The target is a bacterial toxin of the RelE/ParE family, from a type II toxin-antitoxin system.

Target sequence: MRIFKTKWFAREASSHGISDDELYQAIQSALQGKVVDLGGGVYKKRLNKNRDRAIILTKSAGYWFYTFLYAKQDMANINHRELMGFRELAKHYANLSEEKTTVLVKSKELVEIYDDSKK

Starting binder: NHRLRYYRALNSFARYFYRVAKAFAKKYGNDKDTKSDIKLAQILENEAKAMAKVAAKAGGVSKEDKEEMKRASDQLEKDLKALKAAQ

A model of the two together, with the target as the first chain:
């Protein structure tokens, strides 16, 4: 299983006090069904003691991409048309070749998240 | 203003996605997938900017503002359908 965050998400998560360990554990929780499935490879996950929401996109059962972060107080629900946009974004990440993924990781536009116990 | 903060965040994300897609296209070639990514980023930014502009208006959200938001949202859907058809 591979978990990534965009550079944009990394900066936002840091400013919200959200650690990589929380991001890792949130995916483990999501695999147990503790997640909102918005369809089309788009998931919404509660973070930061329920203060924040992450939009997580899947390529397959084994690939997860943290992309967008927003405060619960700023928006209760993403509107349907914005969700359509995130579904198109999910197709982008689902279609990433291994070569493009490697380039984005080397350029730090994607950052892979690891379980701290494995380091 | 909660809505303004949300749409400013979405705009910031869309501009980030645009920058990455453009940099990738410049360095490695502008193939079909990269063209689609650039267009998607523009579509998302246009929605976020339109919504933020309405949200920034003093005095709250009028009926005219709600209609403008609906038009921006409808334009987003239209643009996304066109993008999907071109893939």
């Amino acid at each position: 299983m591979r978990i990534f965050k965009t550079k944009w998400f990394a900066r936002e998560a840091s400013s919200h006090g959200i650690s990589d360990d929380e991001l890792y554990q949130a995916i483990q929780s999501a695999l147990q069904g503790k997640v909102v499935d918005l369809g089309g490879g788009v998931y919404k996950k509660r973070l930061n003691k329920n203060r924040d929401r992450a939009i997580i996109l899947t390529k397959s059962a084994g690939y997860w991409f943290y992309t967008f972060l927003y405060a619960k107080q700023d928006m209760a629900n993403i509107n349907h048309r914005e969700l359509m946009g995130f579904r198109e974004l999910a197709k982008h990440y689902a279609n990433l070749s291994e070569e493009k993924t490697t380039v984005l990781v080397k350029s730090k536009e994607l950052v892979e998240i690891y379980d701290d116990s494995k380091k | 203003n909660h809505r303004l903060r949300y749409y400013r965040a979405l705009n910031s994300f869309a501009r980030y996605f645009y920058r990455v897609a453009k940099a990738f296209a410049k360095k490695y070639g502008n193939d079909k997938d990269t063209k689609s990514d650039i267009k998607l980023a523009q579509i998302l930014e246009n929605e976020a900017k339109a919504m933020a502009k309405v949200a920034a208006k003093a005095g709250g959200v009028s009926k005219e503002d709600k209609e403008e938001m609906k038009r921006a949202s409808d334009q987003l859907e239209k643009d996304l359908k066109a993008l999907k058809a071109a893939q």

All structures and binding outcomes here are computed predictions, and none has been tested by experiment.

What happens if the binder's Tyr6 becomes Arg? This helix 1 tyrosine touches the target's Phe68, Tyr70, Asp74 and Met75 and hydrogen-bonds to Glu82. The variant is expected to bind about as well as the start, which remains the current lead. Arg6 keeps Met75, forms a salt bridge with Glu82 and hydrogen-bonds to the target's Asn77 backbone. These polar links may offset the lost ring packing, even though binder Tyr7 also lets go of Met75 and Glu82.

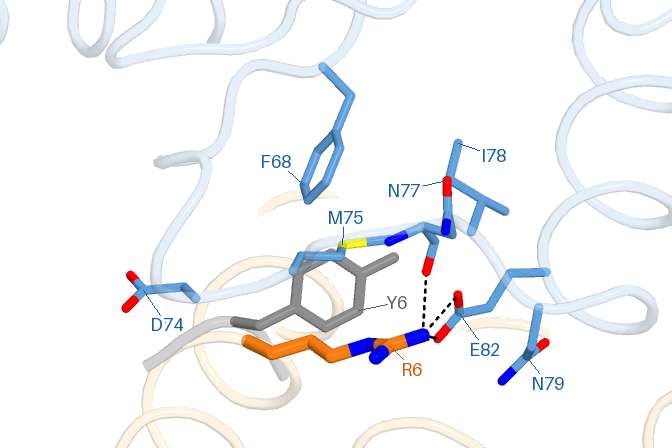
Tyr6 to Arg, with the old side chain gray, the new one orange and target residues including Phe68, Met75 and Glu82 blue. In every panel, a dashed line is a polar contact in that particular model; some don't hold up in repeat predictions, and the text doesn't count them.

How about Phe24 to Asp, farther along helix 1, where the ring rests on the target's Lys100 and Val103? A much weaker binder is expected, and the complex cannot be modelled reliably. A short, charged side chain is probably a poor partner for valine and the hydrocarbon stem of lysine.

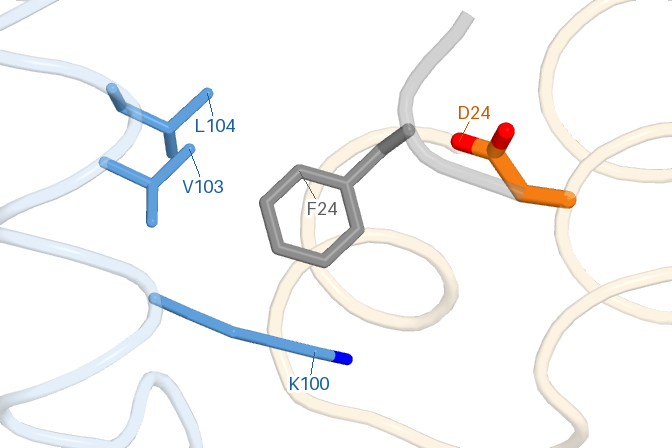
Phe24 to Asp, overlaid on the lead's pose beside target Lys100, Val103 and Leu104.

What does Tyr16 to Asp do? The tyrosine lies against the target's Thr6, Lys7 and Trp8, with hydrogen bonds to Glu109 and the Lys7 backbone. Predicted binding is essentially unchanged. Asp16 keeps Trp8 but sits near the like-charged Glu109, while binder Phe13 picks up the target's Phe86. The contacts do not readily explain this tolerance.

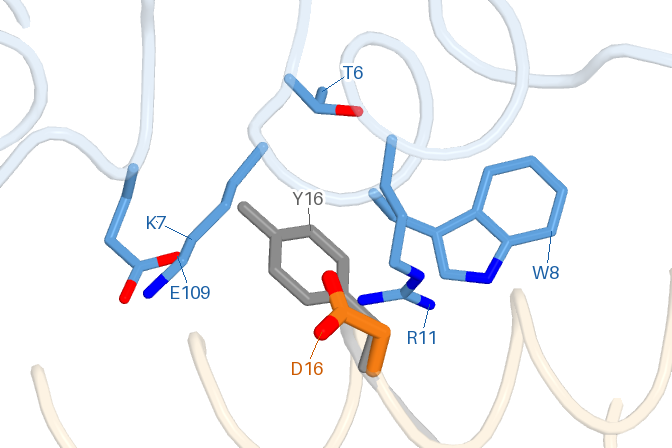
Tyr16 to Asp, with target Thr6, Lys7, Trp8 and Glu109.

And Ala9 to Asp, where the binder's methyl group meets the target's Phe68? This is expected to bind about as well as the current lead. Asp9 retains Phe68 and adds the target's Trp8, a gain perhaps cancelled by repulsion from the target's Glu12.

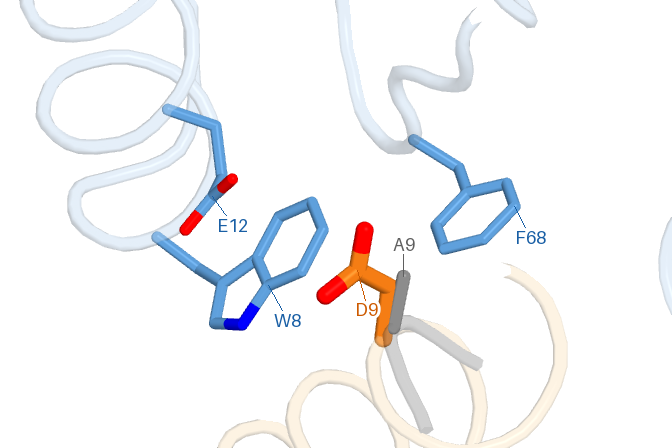
Ala9 to Asp, with target Trp8, Glu12 and Phe68.

What if Tyr6 to Arg comes with Tyr7 to Phe? Both tyrosines touch the target's Met75 and hydrogen-bond to its Glu82. The pair is expected to make a much weaker binder. Arg6 still pairs with Glu82, but Phe7 makes no lasting contact and the binder shifts. Since Arg6 alone is tolerated, removing the Tyr7 hydroxyl appears costly in that setting. The reason is unclear, as its bond to Glu82 is already absent with Arg6 alone.

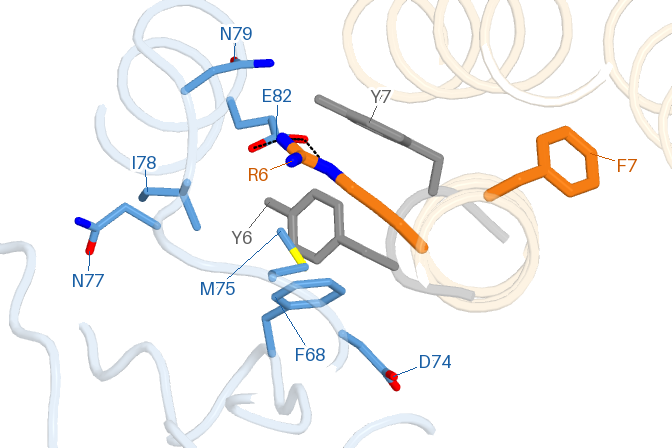
Tyr6 to Arg and Tyr7 to Phe, with target Phe68, Met75 and Glu82.

Over on helix 2, what comes of Asp33 to Tyr with Asp37 to His? Asp33 only grazes the target's Lys100, and Asp37 hydrogen-bonds to its His92. Expected binding stays level. Tyr33 spreads over the target's His92, Leu96, Lys100 and Leu104, while His37 touches His92 without the hydrogen bond. The binder also moves, and the gains and losses may balance.

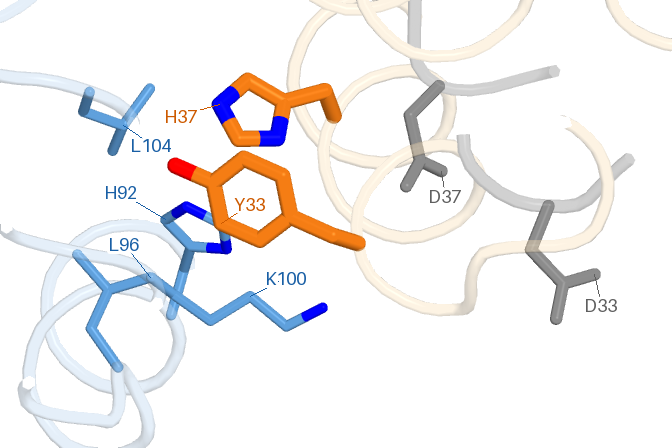
Asp33 to Tyr and Asp37 to His near target His92, Leu96 and Lys100, with the old binder overlaid on the new pose.

How do Tyr6 to Ala and Tyr7 to Leu fare together? They replace the rings that meet the target's Met75 and Glu82. The variant is expected to be a far weaker binder, with no dependable placement on the target. Neither new side chain can hydrogen-bond to Glu82, and alanine covers little surface. Both effects may matter, though this round cannot separate the mutations.

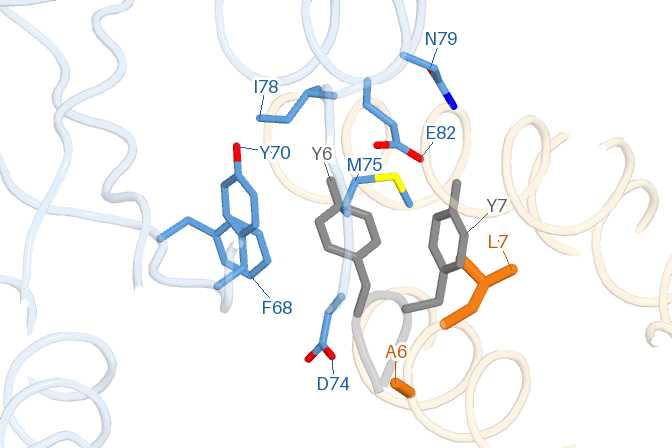
Tyr6 to Ala and Tyr7 to Leu, overlaid on the lead's pose near target Phe68, Met75 and Glu82.

Does Ala9 to Ser, against the target's Phe68, make a difference? The design is expected to be neither a stronger nor a weaker binder. Serine keeps the same contact, presumably because it needs little more room than alanine.

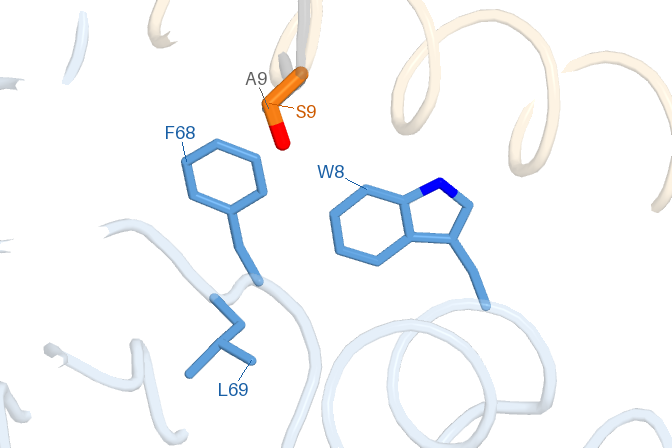
Ala9 to Ser, with target Trp8, Phe68 and Leu69.

What about Ala9 to Phe, at that same Phe68 contact? Here a much weaker binder is expected. The ring reaches the target's Phe68 and Phe86, but the binder is displaced, and its His2 and Arg5 lose contacts around the target's Asp74. With Ala, Ser and Asp all accepted, bulk is the likely problem.

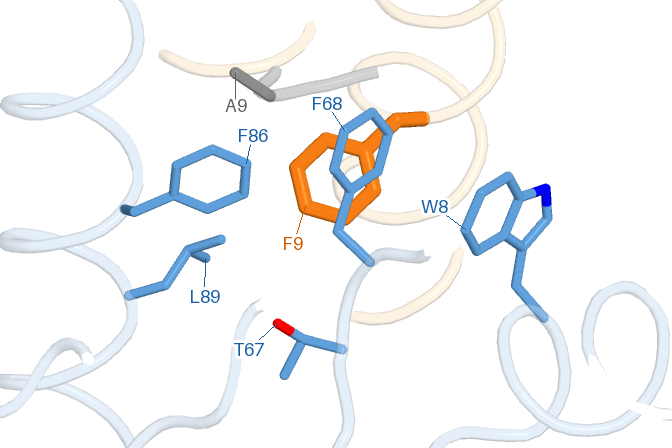
Ala9 to Phe near target Trp8, Phe68 and Phe86, with the old binder overlaid on the new pose.

What follows from Phe13 to Ile? This ring nestles among the target's Trp8, Thr67, Phe68 and Leu89. The mutation is expected to give a far weaker binder, and no trustworthy bound structure emerges. Isoleucine is hydrophobic too, but its short, branched shape probably cannot fill the space of a flat ring.

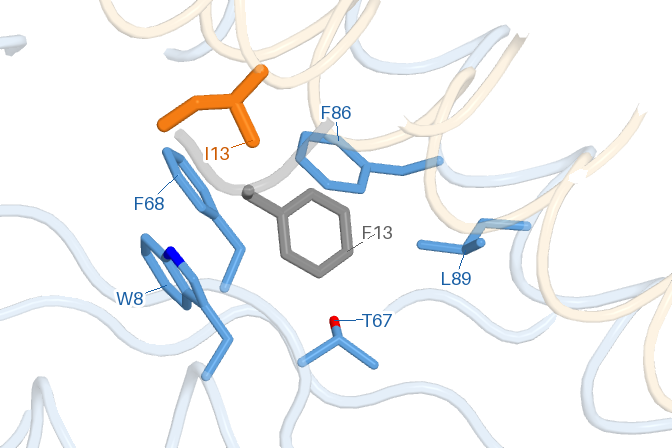
Phe13 to Ile, overlaid on the lead's pose among target Trp8, Thr67, Phe68 and Leu89.

What do Glu45 to Leu and Ala50 to Lys bring? Neither original helix 2 residue consistently touches the target. This design is expected to be a much stronger binder, and it becomes the current lead, carrying both mutations forward.

Leu45 stays off the interface, while Lys50 lies against the target's Arg81 despite their shared positive charge. Elsewhere, binder Phe13 gains the target's Phe86, and binder Tyr28 hydrogen-bonds to the target's Glu99. These contacts do not clearly account for so large a gain. An effect on the binder's own fold is possible, and neither mutation can be credited alone.

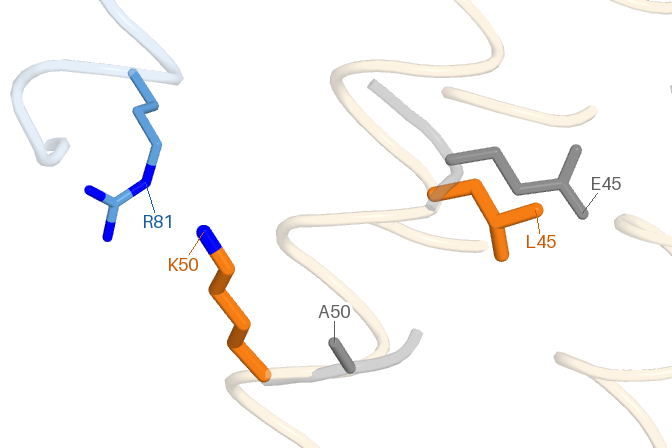
Ala50 to Lys and Glu45 to Leu, with target Arg81.

How does this lead respond to Arg5 to Met plus Phe17 to Ile? Arg5 forms a salt bridge with the target's Asp74, and Phe17 leans on its Leu89. The expectation is a much weaker binder. In an altered pose, Met5 meets the target's Tyr70 and Ile17 its His92, while binder Tyr6 leaves the target's Phe68 and Tyr70. Losing the charge, the ring or both could unseat helix 1.

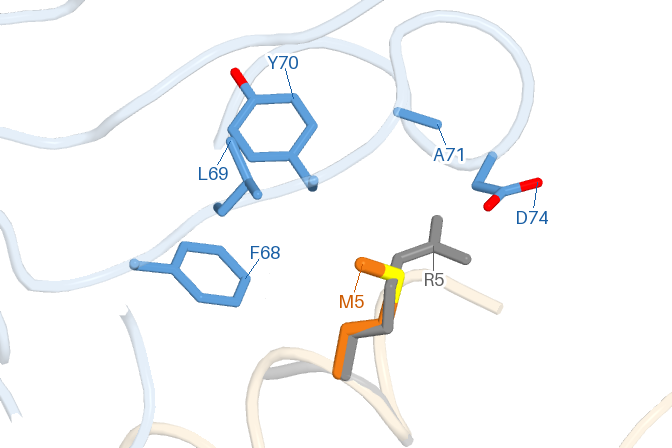
Arg5 to Met near target Phe68, Tyr70 and Asp74, with the old binder overlaid on the new pose.

What is the effect of Leu44 to Phe? In the current lead, this helix 2 leucine has no persistent target contact. A stronger binder is expected, so Phe44 is kept. Its ring settles against the target's Gly85 and Phe86. Glycine has no side chain and leaves a shallow opening on a helix, which the larger ring probably reaches better than leucine does.

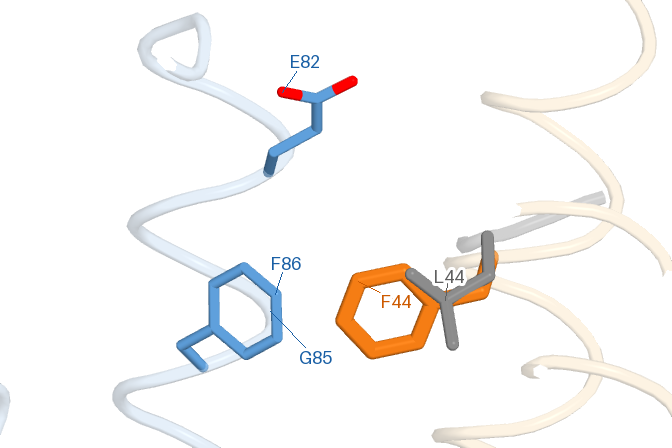
Leu44 to Phe, with target Glu82, Gly85 and Phe86.

Where do Arg5 to Ala and Lys32 to Glu leave the design? Arg5 pairs with the target's Asp74, and Lys32 hydrogen-bonds to its Asn95 backbone. Predicted binding is on a par with the current lead, so neither mutation is kept. Both interactions vanish, but binder His2 gains the target's Gln73 and a hydrogen bond to Asp74, which may compensate. This hints, without proving it, that Phe17 to Ile is the costlier half of the earlier pair.

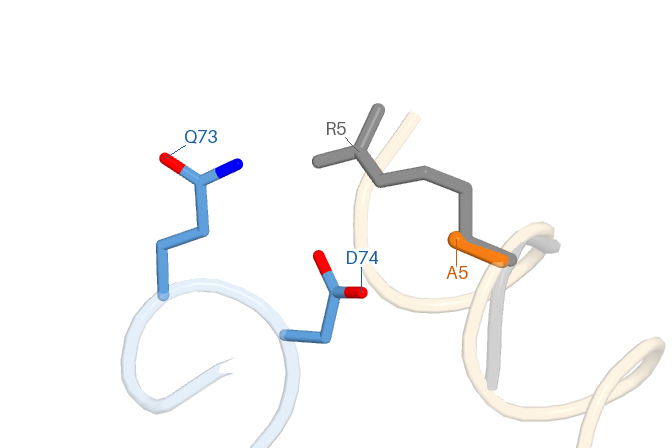
Arg5 to Ala, with target Gln73 and Asp74.

What happens when Arg19 to Glu reverses a charge on helix 1? The arginine sits near the target's Lys7 and forms a salt bridge with its Glu109. The result is expected to be a much weaker binder. Glu19 still touches Glu109, but the bridge is gone and the binder changes position. Placing an acid against another acid is the likely cost.

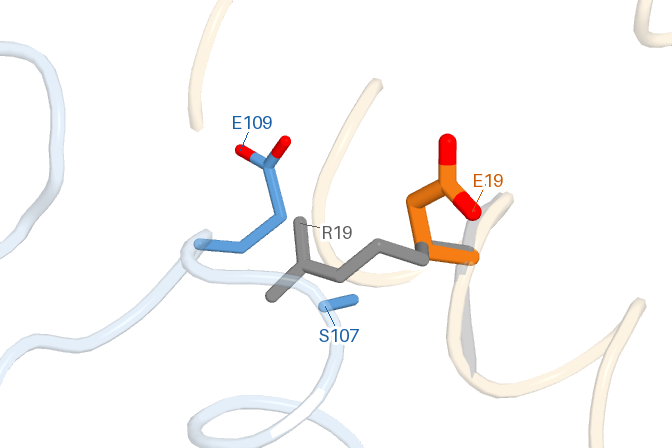
Arg19 to Glu near target Ser107 and Glu109, with the old binder overlaid on the new pose.

And Phe13 to Tyr together with Arg19 to Lys? Phe13 now contacts the target's Trp8, Thr67, Phe68 and Phe86, while Arg19 pairs with its Glu109. A far weaker binder is expected. Lys19 preserves the salt bridge, but Tyr13 hydrogen-bonds to the Thr67 backbone and loses Trp8 and Phe68 as the binder shifts. A hydroxyl in this largely nonpolar pocket is the likelier cause, although the round does not isolate it.

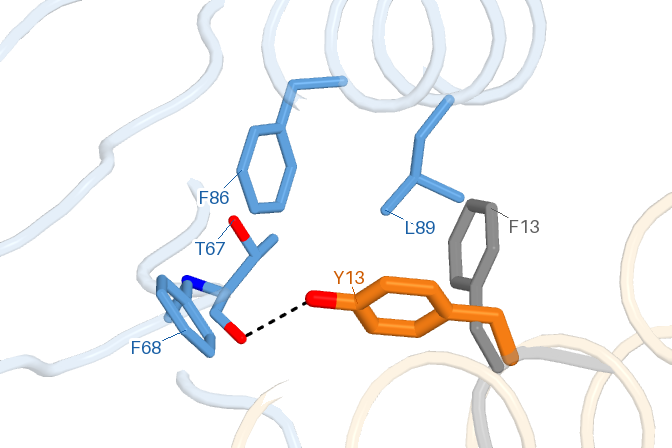
Phe13 to Tyr near target Thr67, Phe68, Phe86 and Leu89, with the old binder overlaid on the new pose.

How does Tyr6 to Arg do alongside Met51 to Gln? Tyr6 touches the target's Phe68, Tyr70, Met75 and Glu82, whereas Met51 only brushes Met75. Little change in binding is expected, and the current lead stays. Arg6 again keeps Met75 and appears to trade ring packing for a salt bridge to Glu82. Gln51 merely skims the target's Asn79 and Arg81.

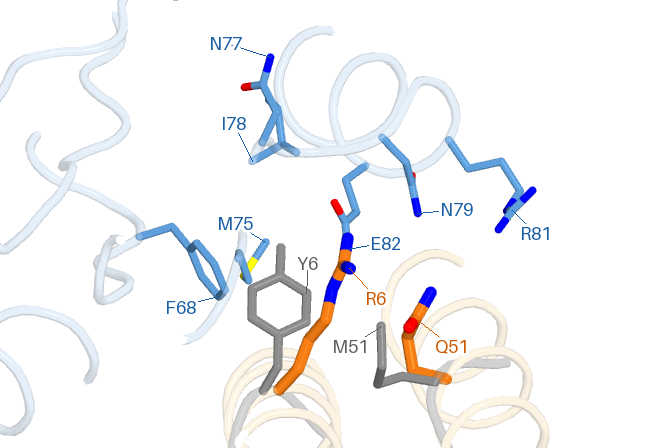
Tyr6 to Arg and Met51 to Gln, with target Met75, Asn79, Arg81 and Glu82.

The best design overall carries Leu44 to Phe, Glu45 to Leu and Ala50 to Lys. Its interface is confidently predicted, and it is expected to be a much stronger binder than the start.

Final binder: NHRLRYYRALNSFARYFYRVAKAFAKKYGNDKDTKSDIKLAQIFLNEAKKMAKVAAKAGGVSKEDKEEMKRASDQLEKDLKALKAAQ

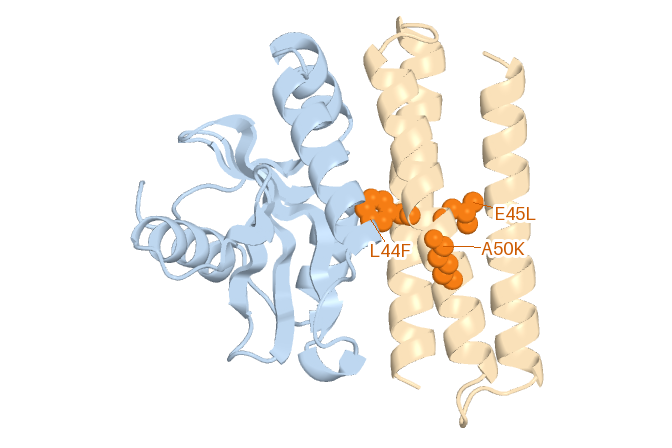
The whole final complex, with the target pale blue, the binder pale orange and the side chains that differ from the start as orange spheres.

For this target, the predictions favor aromatic side chains along binder helix 1: Phe13 in the pocket lined by the target's Trp8, Phe68 and Phe86, Phe24 against its Lys100 and Leu104, and probably Phe17 on its Leu89. Binder position 6 accepts Tyr or Arg, either of which engages the target's Met75 and Glu82, and position 7 is best left as Tyr. Position 9 should stay small, and position 19 favors a positive charge facing the target's Glu109, while position 16 tolerates even Asp. On helix 2, the predictions prefer Phe44 over the target's Gly85 and Phe86, along with Leu45 and Lys50 as a pair.

They argue against a bulky ring at binder position 9, an acid at 19 or 24, Ile or probably Tyr at 13, and removing the tyrosines at 6 and 7 together.